# Mutating a nanobody at its interface

The target is a pyridoxamine 5'-phosphate oxidase N-terminal domain-containing protein from Bacillota.

Target sequence: MKEIIDFLNTNKFGSLATCDGNKPDTRPFEVAYISDEGFLFYVSSDTELSKQLKANPNICFCATDEKYDYVKLVGAISFSNKQEDKDKVLANSNFAKKVYSSCGTDKMEIFYLPHGECMLHHHMGDNIVKEGF

Starting nanobody, numbered sequentially along the chain: QVQLVESGGGVVQPGRSLRLSCAASGFLFGILETGWYRQAPGKQRELVASIVLWLELINYADSVKGRFTISRDNSKNTMYLQMNSLKPEDTAVYYCATDRVVFGKVKTYWGQGTQVTVSS

In silico complex, binder last:
Amino acid sequence: MKEIIDFLNTNKFGSLATCDGNKPDTRPFEVAYISDEGFLFYVSSDTELSKQLKANPNICFCATDEKYDYVKLVGAISFSNKQEDKDKVLANSNFAKKVYSSCGTDKMEIFYLPHGECMLHHHMGDNIVKEGF
Amino acid sequence: QVQLVESGGGVVQPGRSLRLSCAASGFLFGILETGWYRQAPGKQRELVASIVLWLELINYADSVKGRFTISRDNSKNTMYLQMNSLKPEDTAVYYCATDRVVFGKVKTYWGQGTQVTVSS
Repeated sequence: MKEIIDFLNTNKFGSLATCDGNKPDTRPFEVAYISDEGFLFYVSSDTELSKQLKANPNICFCATDEKYDYVKLVGAISFSNKQEDKDKVLANSNFAKKVYSSCGTDKMEIFYLPHGECMLHHHMGDNIVKEGF
Repeated sequence: QVQLVESGGGVVQPGRSLRLSCAASGFLFGILETGWYRQAPGKQRELVASIVLWLELINYADSVKGRFTISRDNSKNTMYLQMNSLKPEDTAVYYCATDRVVFGKVKTYWGQGTQVTVSS
């Protein structure tokens, strides 16, 4: 678990896969903050993505580094109602801080992945670490 | 060869308009932050306007809200800044910039800049 967390703290941007009804959809995305409560993400309210997540909370997040190692996170997300989670995202994501600082956080929604499966694939060793959380 | 090229700068009188263009070559503008920054003599570079497609956000500096409009034409791989009601305080070098994901990290690519001068 520590190796996967260390990977994601260094390689925060990847792709987030979501469900659009029966069709997959994906886009670039950031894991903004990692704590004992799970992996925190952010999205703008009233967007296609926000509506997809509310209709079907199942996701897969994948990030790859320059060594071609990659991490996957799989599970169901929950939306947060807490202002403190917005504050955590802004404190721990330079990208989120940059893009929301001038327009404010009224459209900012936080969701988190509290439980699921994660994996790290080591390209050079062809080794896989899989864990539940 | 990855390159951003700004154009449309110049010298104009207060109250006039200019339209800046930024053409990208060697890569496409993506869905992360793409926008315009400016740097006046003796000042730090500041954000003027940006589009963040993946979050569906458009940002403007307070000093340009209502006067400047950012837009993109993806078919021409070009970004624009329409600058109306120009003031002497808008005098600066204007830079095009775009963010890209490179192996889990964000890297920012910059143009060389175009001069905008607003004076009587």

All effects on binding are estimated from computed structures, and neither has been checked by experiment.

## CDR3 and its neighboring loops

Would E56R/F103W be a gain or a loss for predicted binding, compared with the starting design?

Result: Neither, so the starting design remains the running best. Binder position 56 rests against target T47 with either charge. In CDR3, W103 keeps the phenylalanine's contacts with target D65, E66 and Y68 and adds T64. A larger aromatic ring appears to fit here, without evident benefit.

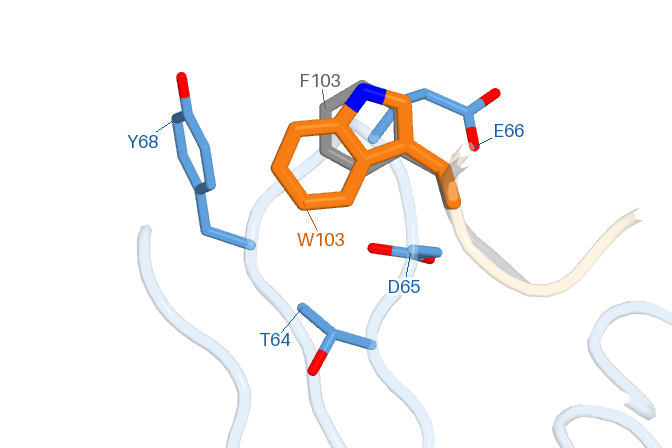
F103W beside target T64, D65, E66 and Y68, with the old side chain gray, the new one orange and target residues blue. In every panel, a dashed line is a polar contact in that particular model; the text follows the consensus of the predictions, so the two can differ.

What does G104Y/K105S do to predicted affinity?

Result: It lowers it sharply. In the running best, G104 forms backbone hydrogen bonds with the backbone of target K12, F13 and T64, while K105 bonds to target N11 and forms a salt bridge with E66. The mutant cannot be placed reliably on the target. A rigid ring may obstruct the backbone pairing, and serine cannot supply the lost charge.

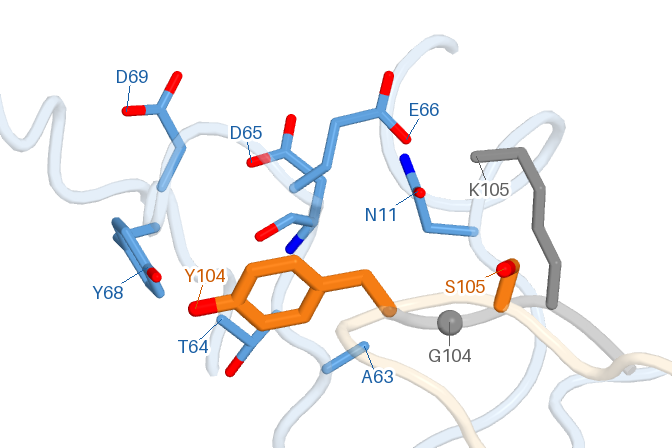
G104Y/K105S laid onto the earlier design's pose, near target N11, T64, D65 and E66.

Does F103M/G104Y strengthen modeled binding?

Result: No, predicted binding gets much weaker, and no dependable bound structure emerges. Methionine replaces the ring that lies against target D65, E66 and Y68, and tyrosine again occupies the spot where the backbones meet. Suspicion falls on binder Y104, although neither mutant tests it alone.

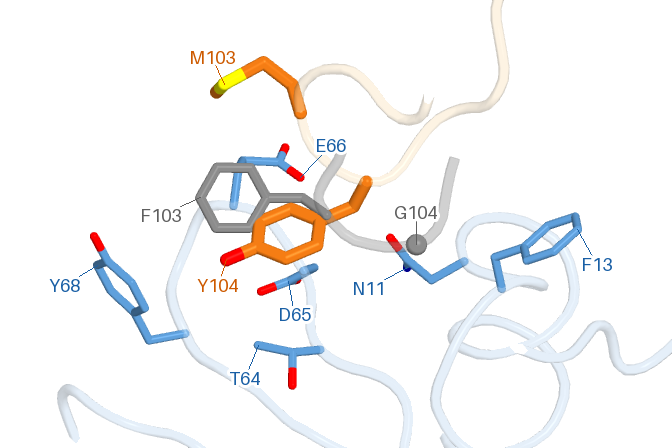
F103M/G104Y near target N11, F13, T64, E66 and Y68.

True or false: relative to the running best, L55S/F103Y is expected to favor binding?

Result: False; it is predicted to disfavor binding strongly. In CDR2, L55 sits against target Y42 and Y100 and hydrogen-bonds through its backbone to S44. Serine would offer those rings little nonpolar surface, while F103Y adds a hydroxyl near target D65, E66 and Y68. The mutant's placement is uncertain, and either mutation could be responsible.

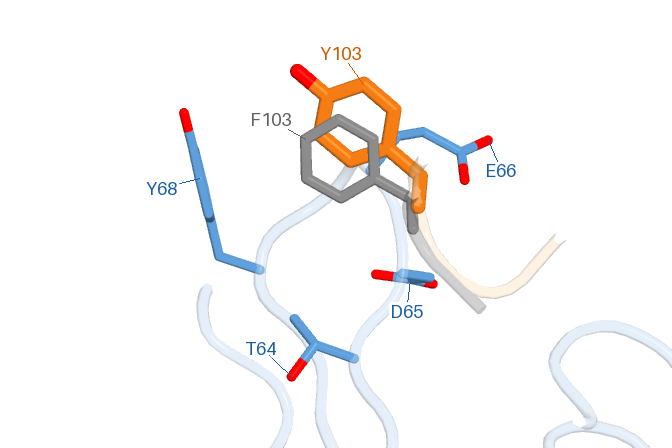
F103Y beside target T64, D65, E66 and Y68.

Which better describes the modeled D99E/G104A mutant: a stronger binder than the running best, or a weaker one?

Result: A weaker one in the prediction, with no trustworthy bound arrangement. Binder D99 forms a salt bridge with target K98, and glutamate keeps the charge but lengthens the reach. Alanine adds a methyl group where the binder's backbone meets target K12, F13 and T64. Either small addition might upset a close fit.

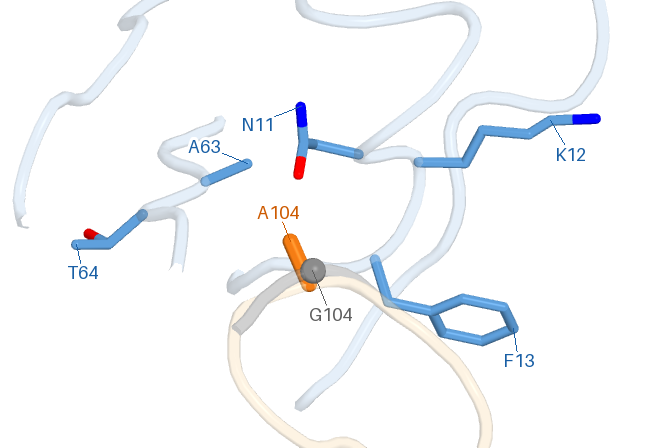
G104A among target N11, K12, F13, A63 and T64.

## The nonpolar patch around target F13, P28 and F95

Would I31Y/W54H/F103H/G104V be a predicted gain or loss for binding?

Result: A large predicted loss, and the new contacts cannot be established. Beforehand, binder I31 touches target P28, and binder W54 lies against target P28, F29, Y42 and F95. Histidines at 54 and 103 offer smaller, more polar rings, and branched valine at 104 may hinder backbone pairing. The four effects cannot be separated.

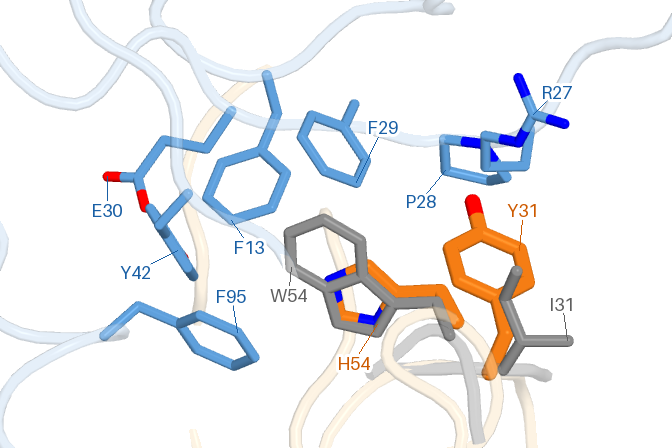
W54H and I31Y near target F13, P28, F29, Y42 and F95.

How does I31V/W54F/V101L/G104S change computed affinity?

Result: It raises it greatly, and this mutant becomes the running best. Binder V31 still touches target P28, and binder L101 still meets target F13. F54 retains target P28, F29 and F95 but gives up Y42. S104 keeps the backbone pairing with target K12 and F13 and lies against N11 and F13, while its side chain hydrogen-bonds to the backbone of F13 and T64.

Elsewhere, binder E56 gains a bond to the backbone of target E48, and binder K105 loses its bond to target N11. Serine's small hydroxyl plausibly suits a site lined with backbone groups, but the credit belongs to the four mutations together.

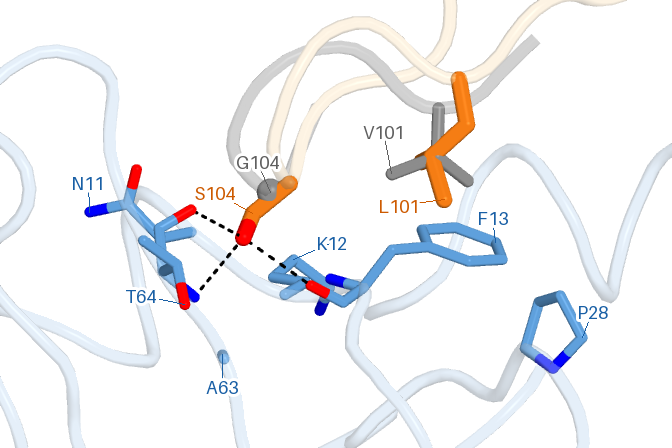
G104S and V101L near target N11, K12, F13, P28 and T64.

Is L101F/F103N expected to strengthen binding?

Result: No, predicted binding becomes far weaker, with no convincing fit to the target. Phenylalanine at binder position 101 may crowd target F13 where leucine fits. Asparagine at 103 removes the broad face that covers target D65, E66 and Y68, an equally plausible cause.

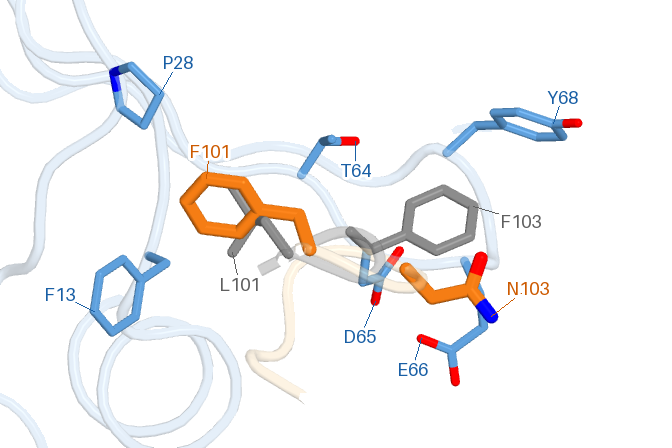
L101F/F103N near target F13, P28, D65, E66 and Y68.

True or false: L32F/F54V would improve on the running best's predicted binding?

Result: False; predicted binding weakens. Binder L32 touches target F95, and F32 spans F13, P28 and F95. However, binder V54 only grazes target P28 and F29 and no longer reaches F95. Valine is probably too short to replace the ring at 54, and extra bulk at 32 does not rescue the mutant.

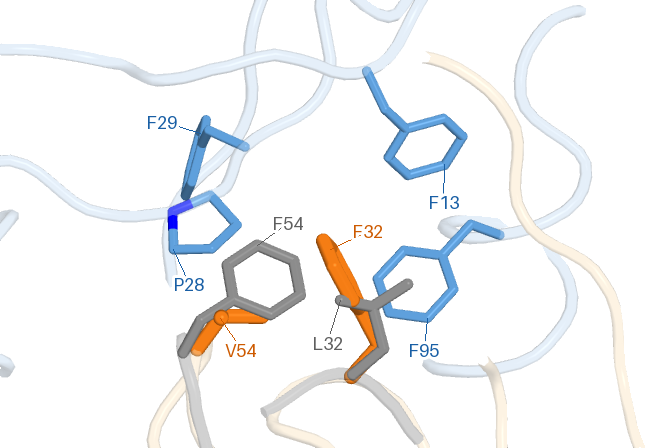
L32F/F54V against target F13, P28, F29 and F95.

## Along the target helix from N94 to Y100

Is N59L/V106L modeled as a stronger binder than the running best, or a weaker one?

Result: It is modeled as a weaker one. Binder N59 hydrogen-bonds to the backbone of target V99 and touches C103. Leucine lies against target V99, S102 and C103 but cannot make that bond. Since binder position 106 meets target F13 and F95 with either side chain, the missing hydrogen bond is the more visible explanation, though an unproven one.

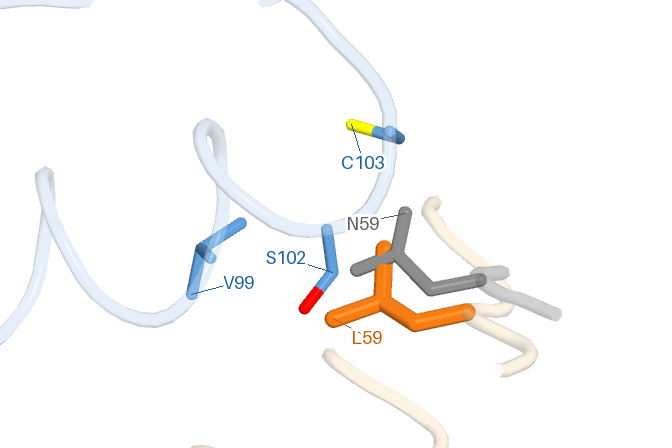
N59L beside target V99, S102 and C103.

Would E33M/T34V bring a gain or a loss in computed binding?

Result: A computed gain, and both mutations join the running best. Binder E33 lies against target K98 and V99 and forms a salt bridge with K98. M33 instead contacts F95 and K98, suggesting that a flexible nonpolar chain can be worth more here than the charge pair. Binder position 34 has no lasting target contact before or after, so any contribution from it is probably indirect.

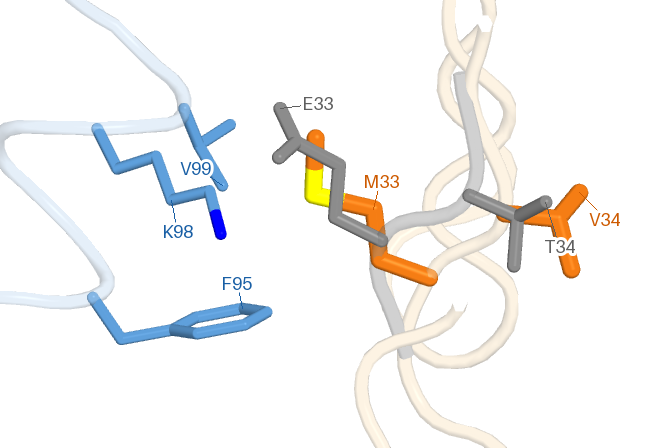
E33M/T34V with target F95, K98 and V99.

What happens to predicted affinity with R100I/V106W?

Result: It rises, and this mutant is carried forward as the running best. Binder W106 keeps valine's contacts with target F13 and F95 and extends to N94. Binder F54 also gains target F13 while losing Y42, and framework L47 gains a backbone hydrogen bond to target S102. Neither R100 nor I100 of the binder steadily touches the target, so the broad tryptophan ring is the likelier contributor, although it is not tested alone.

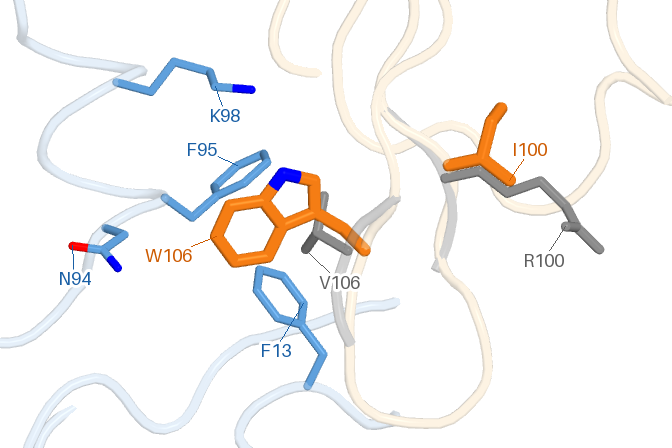
R100I/V106W with target F13, N94, F95 and K98.

## Contacts across the three binder loops

Does M33G/F103T tighten modeled binding?

Result: No, modeled binding is much weaker. Glycine loses all of binder M33's packing against target F95, K98 and V99. Binder T103 merely brushes target F13, T64 and E66, whereas phenylalanine covers D65, E66 and Y68. The backbone bond between binder S104 and target T64 also disappears. Stripping side-chain surface from two sites probably explains the large drop.

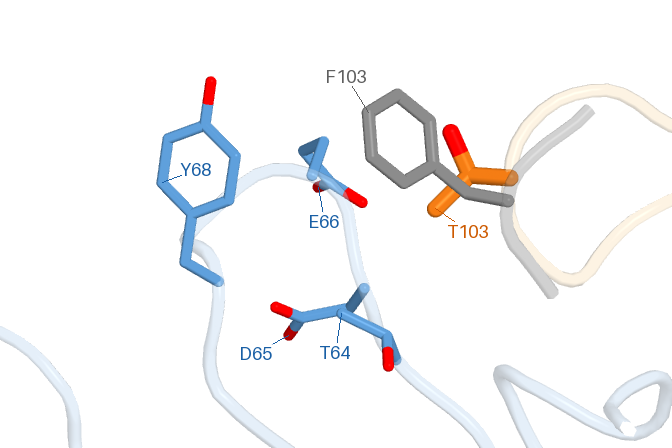
F103T beside target T64, D65, E66 and Y68.

True or false: L32I/S104R is predicted to bind better than the running best?

Result: False; it is predicted to bind less well. Binder I32 keeps target F13 and F95 but loses P28. R104 retains target N11, bonds to the backbone of T10 and gains a salt bridge with E66, yet the backbone pairing with K12, F13 and T64 is gone. The new polar contacts apparently do not make up for what the two mutations remove.

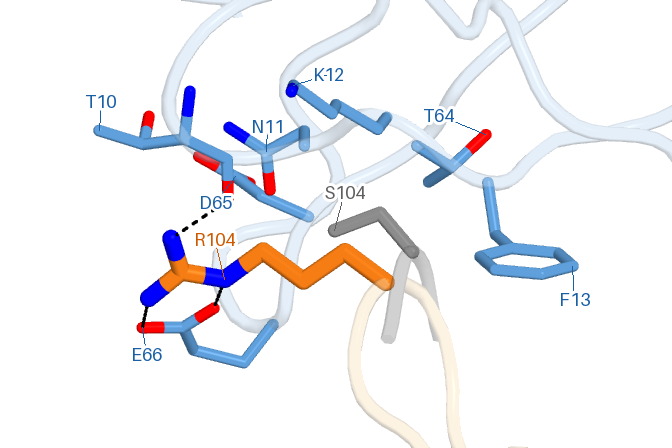
S104R among target T10, N11, K12, F13, T64 and E66.

Which is E56I/W106L expected to be: a stronger binder than the running best, or a weaker one?

Result: A far weaker one, by prediction. Binder E56 rests on target T47 and hydrogen-bonds to the backbone of E48, whereas isoleucine loses the bond and hardly reaches T47. Binder L106 keeps target F13 and F95 but falls short of N94. Binder L55 also loses its backbone bond to target S44, so both CDR2 and CDR3 may be less well seated.

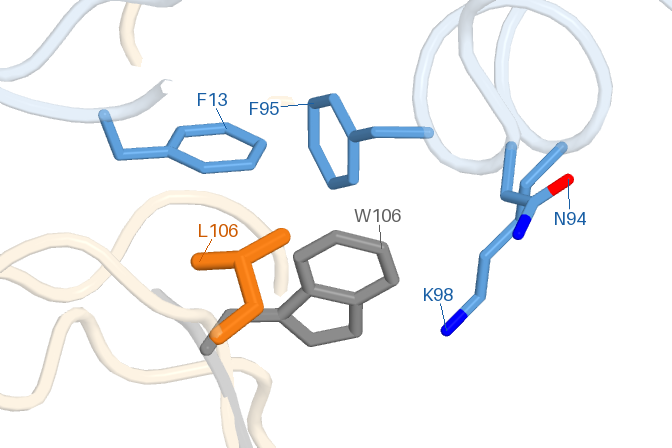
W106L beside target F13, N94, F95 and K98.

Would M33L/L57M/K105V/W106L be a gain or a loss for predicted binding?

Result: A large predicted loss. Binder L33 keeps only target F95, giving up K98 and V99, and L106 again misses target N94. Binder M57 adds target S44 and V99 to leucine's contact with Y100, while position 105 makes only glancing contacts either way. Binder F54 also loses target F13 and P28. Reduced packing on the helix and the nonpolar patch may outweigh anything gained at 57.

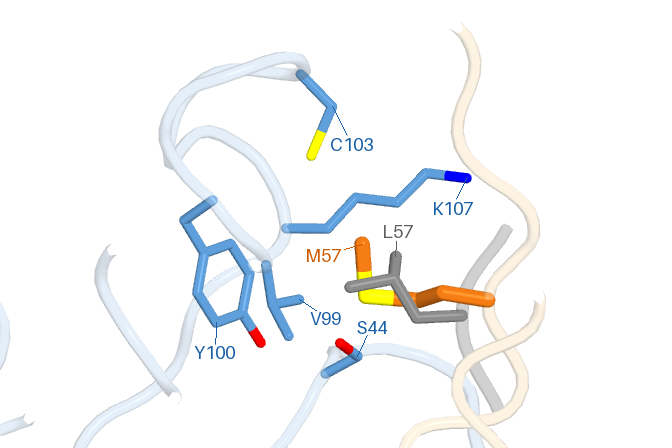
L57M near target S44, V99, Y100, C103 and K107.

## What this target wants from a binder

The best design overall carries I31V/E33M/T34V/W54F/R100I/V101L/G104S/V106W. Its interface is modeled with confidence, and it is predicted to bind far better than the starting nanobody.

Final sequence: QVQLVESGGGVVQPGRSLRLSCAASGFLFGVLMVGWYRQAPGKQRELVASIVLFLELINYADSVKGRFTISRDNSKNTMYLQMNSLKPEDTAVYYCATDILVFSKWKTYWGQGTQVTVSS

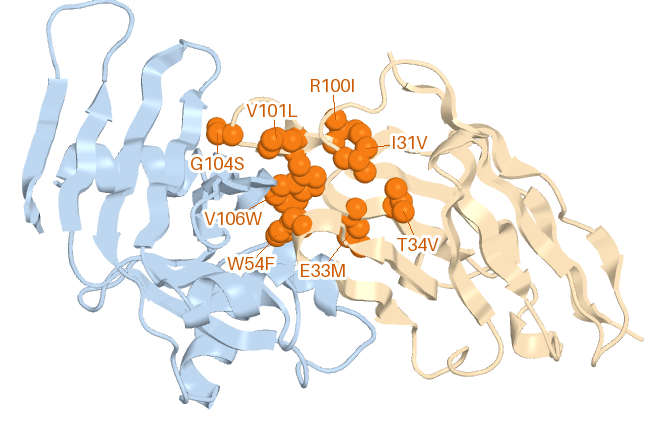
The whole final complex, with the target pale blue, the binder pale orange and side chains that differ from the start as orange spheres.

The predictions favor nonpolar coverage of target F13, P28, F29 and F95, supplied by binder L32, F54, L101 and W106. Along the target helix, they favor a long, flexible methionine at binder position 33 and a broad ring at 106, with binder D99 pairing with target K98. Binder L55 and L57 cover target Y42 and Y100. At binder position 103, phenylalanine or tryptophan suits the surface formed by target D65, E66 and Y68.

The favored polar contacts largely involve the target's backbone. Serine at binder position 104 preserves pairing with target K12, F13 and T64, while binder E56 and N59 bond to target E48 and V99, respectively.

The predictions argue against small or polar replacements at binder positions 54, 55 and 103, glycine or leucine at 33, leucine at 106, and nonpolar residues at 56 or 59. At 104, every mutant with alanine, valine, tyrosine or arginine fares worse. Because the mutations always come in combinations, each of these preferences remains an inference.